The binder, an antibody Fv, covers a mostly helical face of the DUF7718 domain-containing protein from Candidatus Hakubella thermalkaliphila, along with neighbouring strands and a loop. Every structure and binding outcome here is a computational prediction, not a measurement.

Target: MPTQEKWTNRLTHQDRIEVRITKRGKEVLHFSVQYLAEMAGDWKPIMRYDTAHGGPHMDISRPDGTAERRWLKISDPGVALNYAISDIQERWESYRAEYERGRRLK

Starting design: VH: EVQLQESGPGLAKPSQTLSLTCSVTGSSNFFDSWNWIRKFPGNKLEYMGYIRGQGYPYYNPSLKSQISITRDTSKNHYYLQLNSVTTEDTATYYCARANPVKPGLDVWGTGTTVTVSS VL: DIVLTQSPASLPVSLGQRATISCRASKSVEKYSTLYLHWYQQKPGQPPKPLIYLASKLQSGVPARFSGSGSGTDFTLNIHPVEEEDAATYYCQHSGSGPYTFGGGTKLEIK

Here is the predicted structure of the unmutated complex.
Amino acid sequence: MPTQEKWTNRLTHQDRIEVRITKRGKEVLHFSVQYLAEMAGDWKPIMRYDTAHGGPHMDISRPDGTAERRWLKISDPGVALNYAISDIQERWESYRAEYERGRRLK
Amino acid sequence: EVQLQESGPGLAKPSQTLSLTCSVTGSSNFFDSWNWIRKFPGNKLEYMGYIRGQGYPYYNPSLKSQISITRDTSKNHYYLQLNSVTTEDTATYYCARANPVKPGLDVWGTGTTVTVSS
Amino acid sequence: DIVLTQSPASLPVSLGQRATISCRASKSVEKYSTLYLHWYQQKPGQPPKPLIYLASKLQSGVPARFSGSGSGTDFTLNIHPVEEEDAATYYCQHSGSGPYTFGGGTKLEIK
């Protein structure tokens, strides 16, 4: 029987990772890993990895409301989950900076 | 089959900027990382940083003030720049690939030795 | 930074015997139930050759006489039986939290 887990990793008072996982035993079935940043009093989704829409993919949000999607081309959701968490933990400052750069150009 | 080859100046003088190129042949995945590692004369290995398909480099904090890692996707080249070098930067420099499925460094270049001396 | 401490620094071993190389991490290299600890072999004049990834998984083309194990912060590379071609320096490396680091190396010598 599938179970759901949810947790938040607070990177700073203005930056967090939200993780949602659907599992059967130790097997990861689905996940969502999202980096959110607080800007001007609002929490903005900066980028997300999830398994919706037919498999693991990454979405990078832009200030104009568009997003760039890249497919991981990995069939094992557990491998994709570990990659997603590691990528955000290592790169969140860069993802934030690029989003902020896009806000200035608007 | 992915193959990597480093190239560089061989010699540099203190205070100069060191520039190295990693030339990659074969297929690559957007989510692969292209890593730089150096081996000092005492056989100690130091991880320097990486870049991925997004184009956002990650730097070892100990090098953050000196290092720049960039790419040219049209040439499938990856670049390392190290500013203001000293004799302590004498090393053999490697580029190496990691991928999401096997996150170790699974393909390495042959290495390029750089000596920094006056 | 996570410090990886390898022991011994030098390991003489007879052909056909077992070589055991230890790598101890100053902090856990586990991320979400996966151990991000890798092993490499390096011979003079050559780049490092990947041996084991994720603590215990053999890289392609690596003979079964190589094995890796560990948990938490303590990791082991075993070579059994040791063959002439195994004379090399062995490094552990983590891709866990913070900057990736390497162990100081273990030189395996055939006596």

Binder residues are marked HC (heavy chain) or LC (light chain) and numbered sequentially along each chain; unmarked residues are the target's. Each design is compared with the reference, the best so far, initially the starting design.

Q: HC Phe31 lies against Met58, Arg70, Trp71, Leu72 and Tyr83; HC Tyr56 against Arg91, Ser94, Tyr95 and Glu98. Which way does binding move with HC p.Phe31Ile and HC p.Tyr56Phe?

A: Downward: predicted binding deteriorates sharply. No reliable complex emerges, so the lost ring and lost hydroxyl both remain suspects.

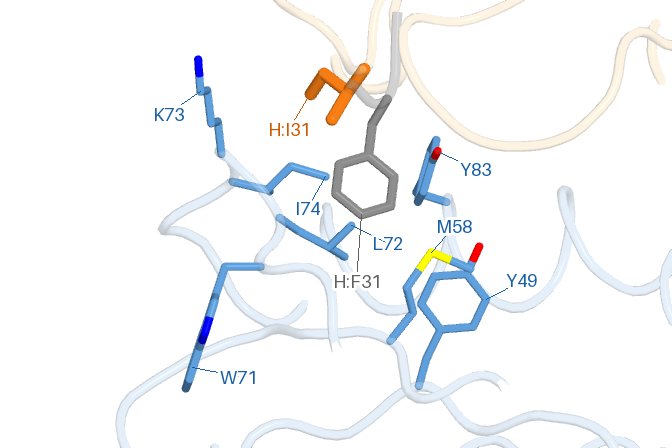
HC p.Phe31Ile near Met58, Trp71 and Tyr83, with the old side chain gray, the new orange and target residues blue. In every panel, a dashed line is a polar contact in that particular model; the text goes by what most predictions agree on, which may be fewer bonds.

Q: HC Val101 grazes Ile74 and Val79; LC Gly96 has no lasting contact. With HC p.Val101Asp and LC p.Gly96Asp, would the binder hold more firmly?

A: Yes, much more firmly in the prediction, and this becomes the reference. HC Asp101 meets Ile74 and hydrogen-bonds to Ser75 and its backbone, while LC Asp96 stays unengaged. A carboxylate plausibly suits the loop's hydrogen-bond donors, though neither edit is isolated.

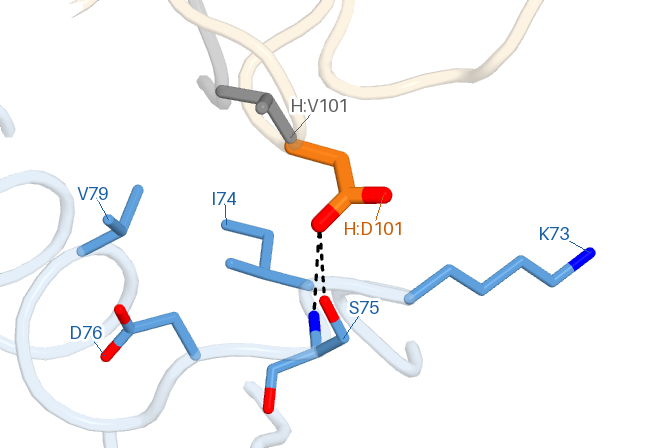
HC p.Val101Asp beside Ile74, Ser75 and Val79.

Q: HC Gln54 rests on Tyr95, and HC Asp101 bonds to Ser75. Are HC p.Gln54Phe and HC p.Asp101Val a gain, a loss or neutral?

A: A large predicted loss, with no dependable placement. Valine cannot supply aspartate's side-chain bonds, but the bulky phenylalanine may also contribute.

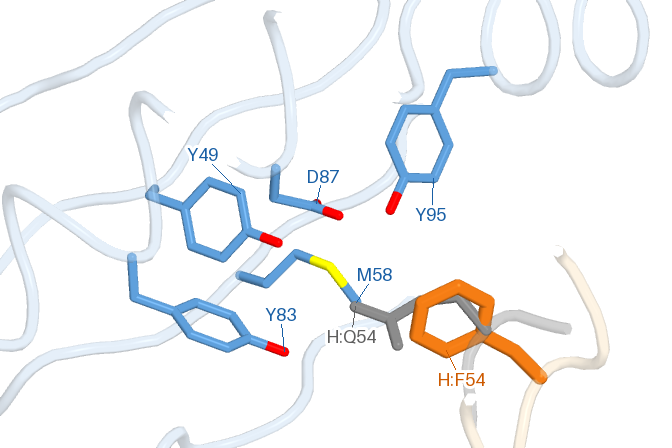
HC p.Gln54Phe near Tyr83 and Tyr95, overlaid on the earlier design's pose.

Q: HC Phe30 leans on Arg70. LC Tyr32 hydrogen-bonds to Glu5 and Trp7 and touches Ile21, Val28 and Leu81. How does binding shift, if at all, with HC p.Phe30Arg and LC p.Tyr32Phe?

A: It shifts downward in the model. HC Arg30 puts positive charge beside Arg70, and LC Phe32 keeps hydrophobic contacts but loses the hydrogen bonds. Either could be costly.

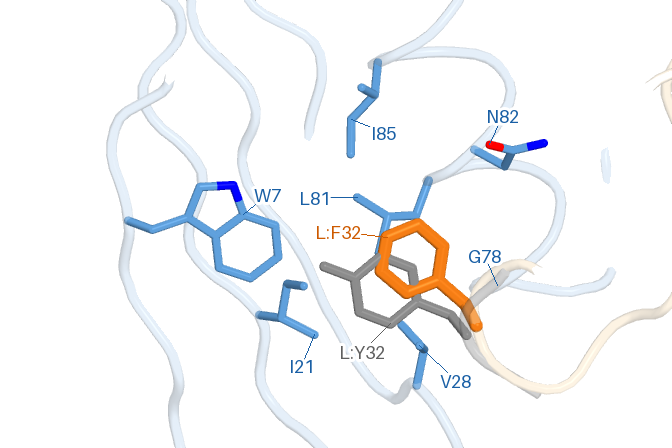
LC p.Tyr32Phe among Trp7, Ile21, Val28 and Leu81.

Q: HC Asn29 brushes Lys73; LC Tyr36 contacts and hydrogen-bonds to Asn82. What direction does binding take with HC p.Asn29Val and LC p.Tyr36Gln?

A: Downward: computed binding deteriorates. HC Val29 loses touch with the target, and LC Gln36 only skims Asn82. HC Phe30 and HC Phe31 also leave Arg70, suggesting a disturbed loop.

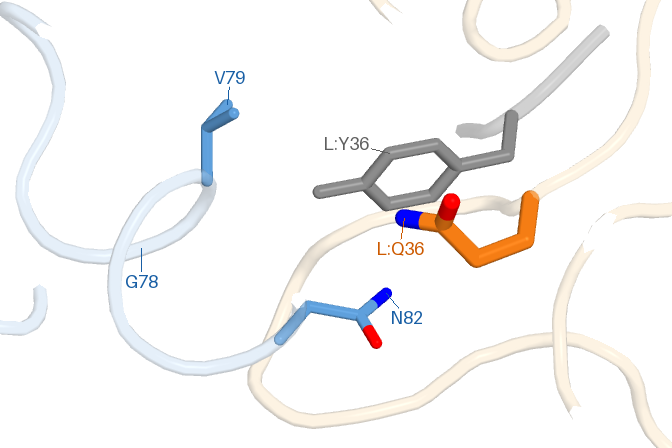
LC p.Tyr36Gln near Val79 and Asn82.

Q: HC Phe30 rests on Arg70, and LC Leu54 grazes Val79. Would HC p.Phe30Asp with LC p.Leu54Met give a firmer hold?

A: No, a weaker one is predicted. HC Asp30 hardly reaches Arg70 and forms no salt bridge; LC Met54 makes no stable contact. Arg70 may prefer a broad ring to either charge.

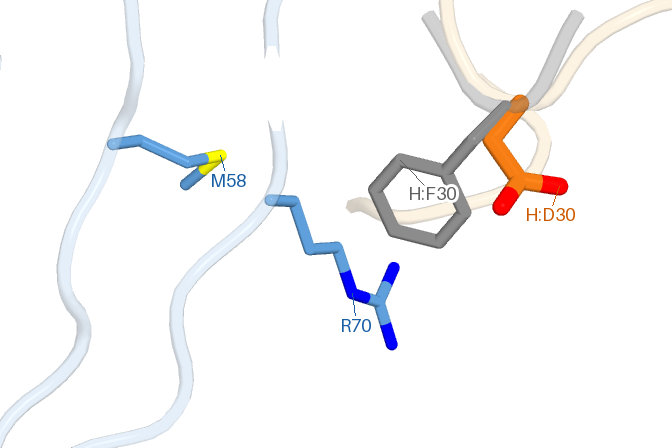
HC p.Phe30Asp beside Met58 and Arg70.

Q: HC Asn29 lightly touches Lys73, and HC Pro103 sits against Val79. Gain, loss or neutral for HC p.Asn29Asp with HC p.Pro103Arg?

A: A predicted gain, and the new reference. HC Asp29 forms a salt bridge with Lys73, and HC Arg103 hydrogen-bonds to Asn82. Both look complementary, and their contributions cannot be separated. HC Asp101 now bonds only to Ser75's backbone.

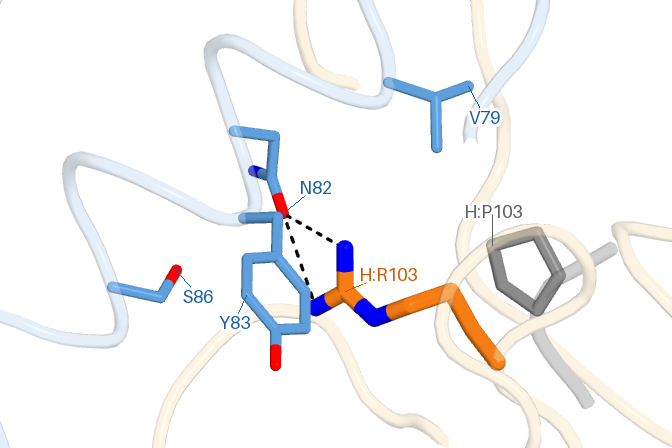
HC p.Pro103Arg near Val79, Asn82 and Tyr83.

Q: HC Arg52 salt-bridges Asp87, hydrogen-bonds to Tyr83 and lies against the like-charged Arg91. HC Pro100 contacts Ile74 and Tyr83. How does binding respond to HC p.Arg52Leu and HC p.Pro100Ser?

A: It shifts far downward in the prediction, leaving no trustworthy pose. Leucine cannot pair with Asp87, and serine is more flexible and polar than proline; either may matter.

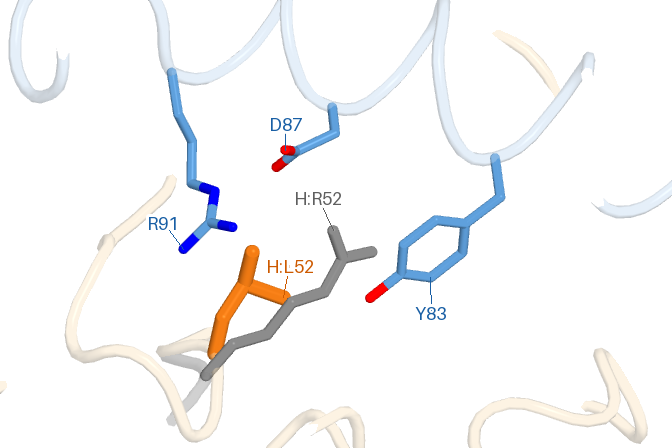
HC p.Arg52Leu near Tyr83, Asp87 and Arg91, overlaid on the earlier design's pose.

Q: LC Asp96 by now hydrogen-bonds to Asn82 and, through its backbone, to Ser86. Which way does LC p.Asp96Leu move binding?

A: Upward: modelled binding improves, and this becomes the reference. LC Leu96 bonds to Asn82 through its backbone, and LC Tyr32 picks up Gly78. The carboxylate appears dispensable, though the contacts do not clearly explain the gain.

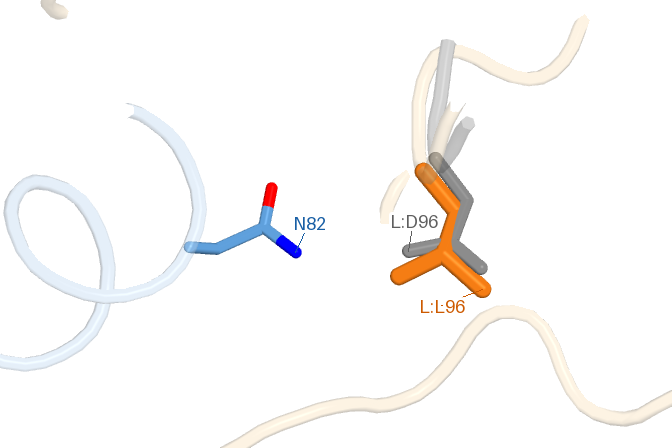
LC p.Asp96Leu beside Asn82.

Q: HC Pro57 grazes Arg91; HC Asp101 touches Ile74 and bonds to Ser75's backbone. Would the binder grip more firmly with HC p.Pro57Trp and HC p.Asp101Lys?

A: No, far less firmly by prediction. HC Trp57 gains packing and hydrogen bonds with Ser94, but HC Lys101 merely skims Lys73, Ile74 and Val79. Losing the Ser75 bond and bringing positive charge near Lys73 may outweigh those additions.

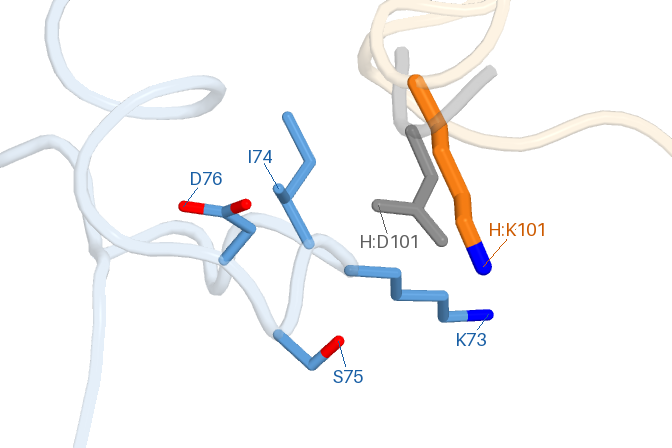
HC p.Asp101Lys near Lys73, Ile74 and Ser75.

Q: HC Tyr56 spans Arg91, Ser94, Tyr95 and Glu98, while HC Pro57 just reaches Arg91. Do HC p.Tyr56Leu and HC p.Pro57Leu count as gain, loss or neutral?

A: A large computed loss. HC Leu56 keeps only Arg91 and Tyr95 and loses its backbone bond to Arg91; HC Leu57 adds nothing. Reduced coverage is a likely cause, though removing proline may also loosen the loop.

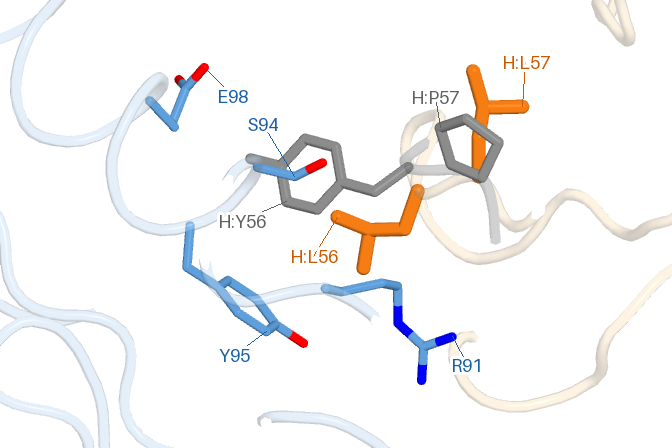
HC p.Tyr56Leu and HC p.Pro57Leu along Arg91, Ser94, Tyr95 and Glu98.

Q: HC Arg52 pairs with Asp87 and touches Tyr83 and Arg91. Does binding shift with HC p.Arg52Tyr alone?

A: It shifts steeply downward in the model. HC Tyr52 hydrogen-bonds to Asp87, Arg91 and Tyr95, but the salt bridge and its Tyr83 contact disappear, as do several bonds elsewhere. Neutral hydrogen bonds apparently cannot replace the charge pair.

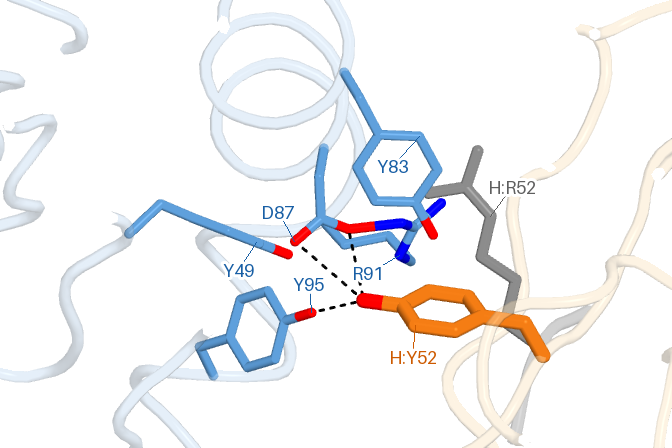
HC p.Arg52Tyr among Tyr83, Asp87, Arg91 and Tyr95.

Q: HC Phe30 covers Met58 and Arg70, and HC Tyr58 rests on Glu90. Where does binding go with HC p.Phe30Leu and HC p.Tyr58Glu?

A: Downward: predicted binding deteriorates greatly. HC Leu30 retains only Arg70, and HC Glu58 sets negative charge against Glu90. Repulsion and reduced packing probably both contribute.

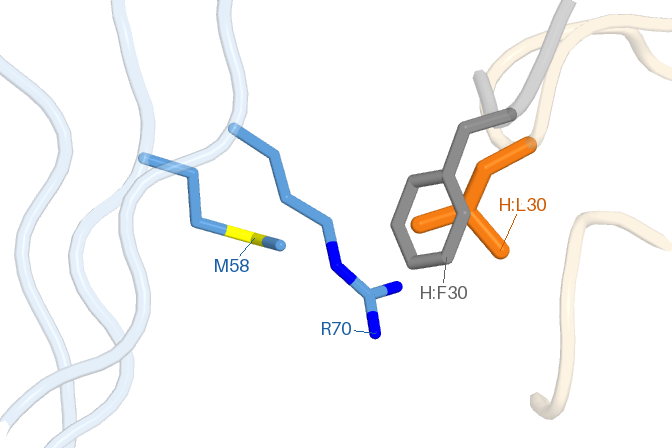
HC p.Phe30Leu beside Met58 and Arg70.

Q: LC Tyr36 lies against Asn82, and LC Gly98 bonds to Glu90 through its backbone. Would LC p.Tyr36Arg with LC p.Gly98Asp tighten the hold?

A: No, the predicted hold is far weaker, with no credible docking. An aspartate could repel Glu90 or strain the loop, but the arginine may share the blame.

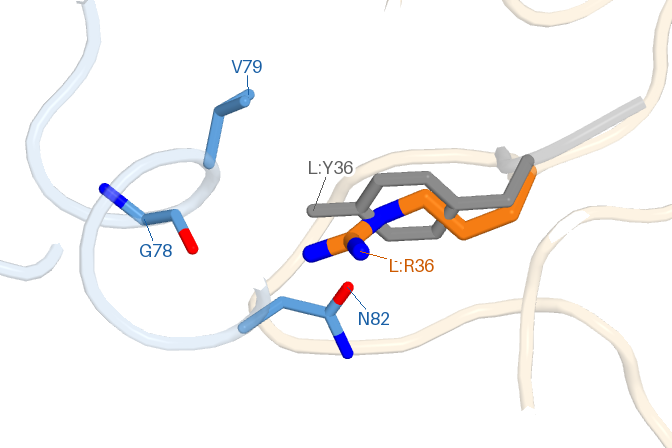
LC p.Tyr36Arg near Val79 and Asn82, overlaid on the earlier design's pose.

Q: In the reference, LC Tyr36 contacts Asn82. Is LC p.Tyr36Gln on its own a gain, a loss or neutral?

A: About neutral in the prediction, so the reference stands. LC Gln36 grazes Val79 and Asn82. HC Asp29 loses its salt bridge, while HC Arg103 gains Val79 and Tyr83, perhaps compensating. This points to HC p.Asn29Val in the earlier paired loss, although the background differs.

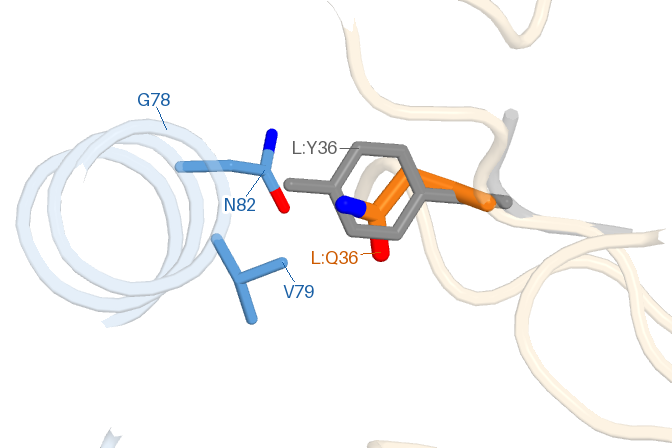
LC p.Tyr36Gln beside Gly78, Val79 and Asn82.

The best design overall carries HC p.Asn29Asp, HC p.Val101Asp, HC p.Pro103Arg and LC p.Gly96Leu, reached through aspartate. It has a confidently modelled interface and is predicted to bind far better than the start.

Final design: VH: EVQLQESGPGLAKPSQTLSLTCSVTGSSDFFDSWNWIRKFPGNKLEYMGYIRGQGYPYYNPSLKSQISITRDTSKNHYYLQLNSVTTEDTATYYCARANPDKRGLDVWGTGTTVTVSS VL: DIVLTQSPASLPVSLGQRATISCRASKSVEKYSTLYLHWYQQKPGQPPKPLIYLASKLQSGVPARFSGSGSGTDFTLNIHPVEEEDAATYYCQHSLSGPYTFGGGTKLEIK

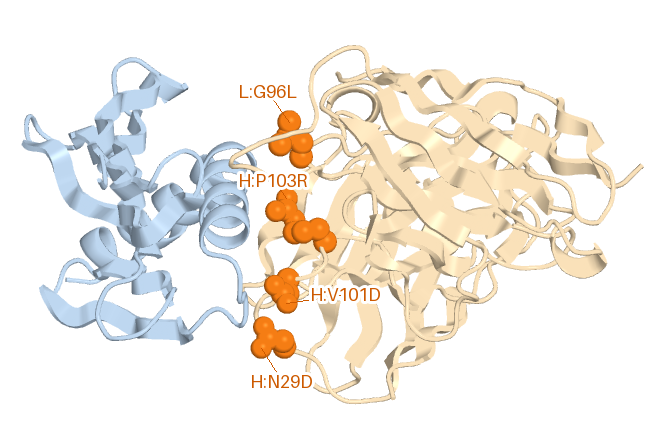
The whole final complex, target pale blue and binder pale orange, with side chains that differ from the start as orange spheres.

What, then, does this target want? The predictions favor HC Arg52 opposite Asp87, the best-isolated requirement. They favor acids along the Lys73–Ser75 loop, from HC Asp29 and HC Asp101, and hydrogen bonds to Asn82, from HC Arg103 and the backbone of LC Leu96, where leucine outperforms aspartate.

On evidence from paired edits, they also favor keeping the aromatic rings: HC Phe30 and HC Phe31 over Met58 and Arg70, HC Tyr56 along Arg91 to Glu98, HC Tyr58 on Glu90, and LC Tyr32 against Ile21 and Leu81. LC Tyr36 is more negotiable, tolerating glutamine. The predictions disfavor positive charge beside Arg70 or Lys73, negative charge beside Glu90, and trading the Asp87 salt bridge for neutral hydrogen bonds.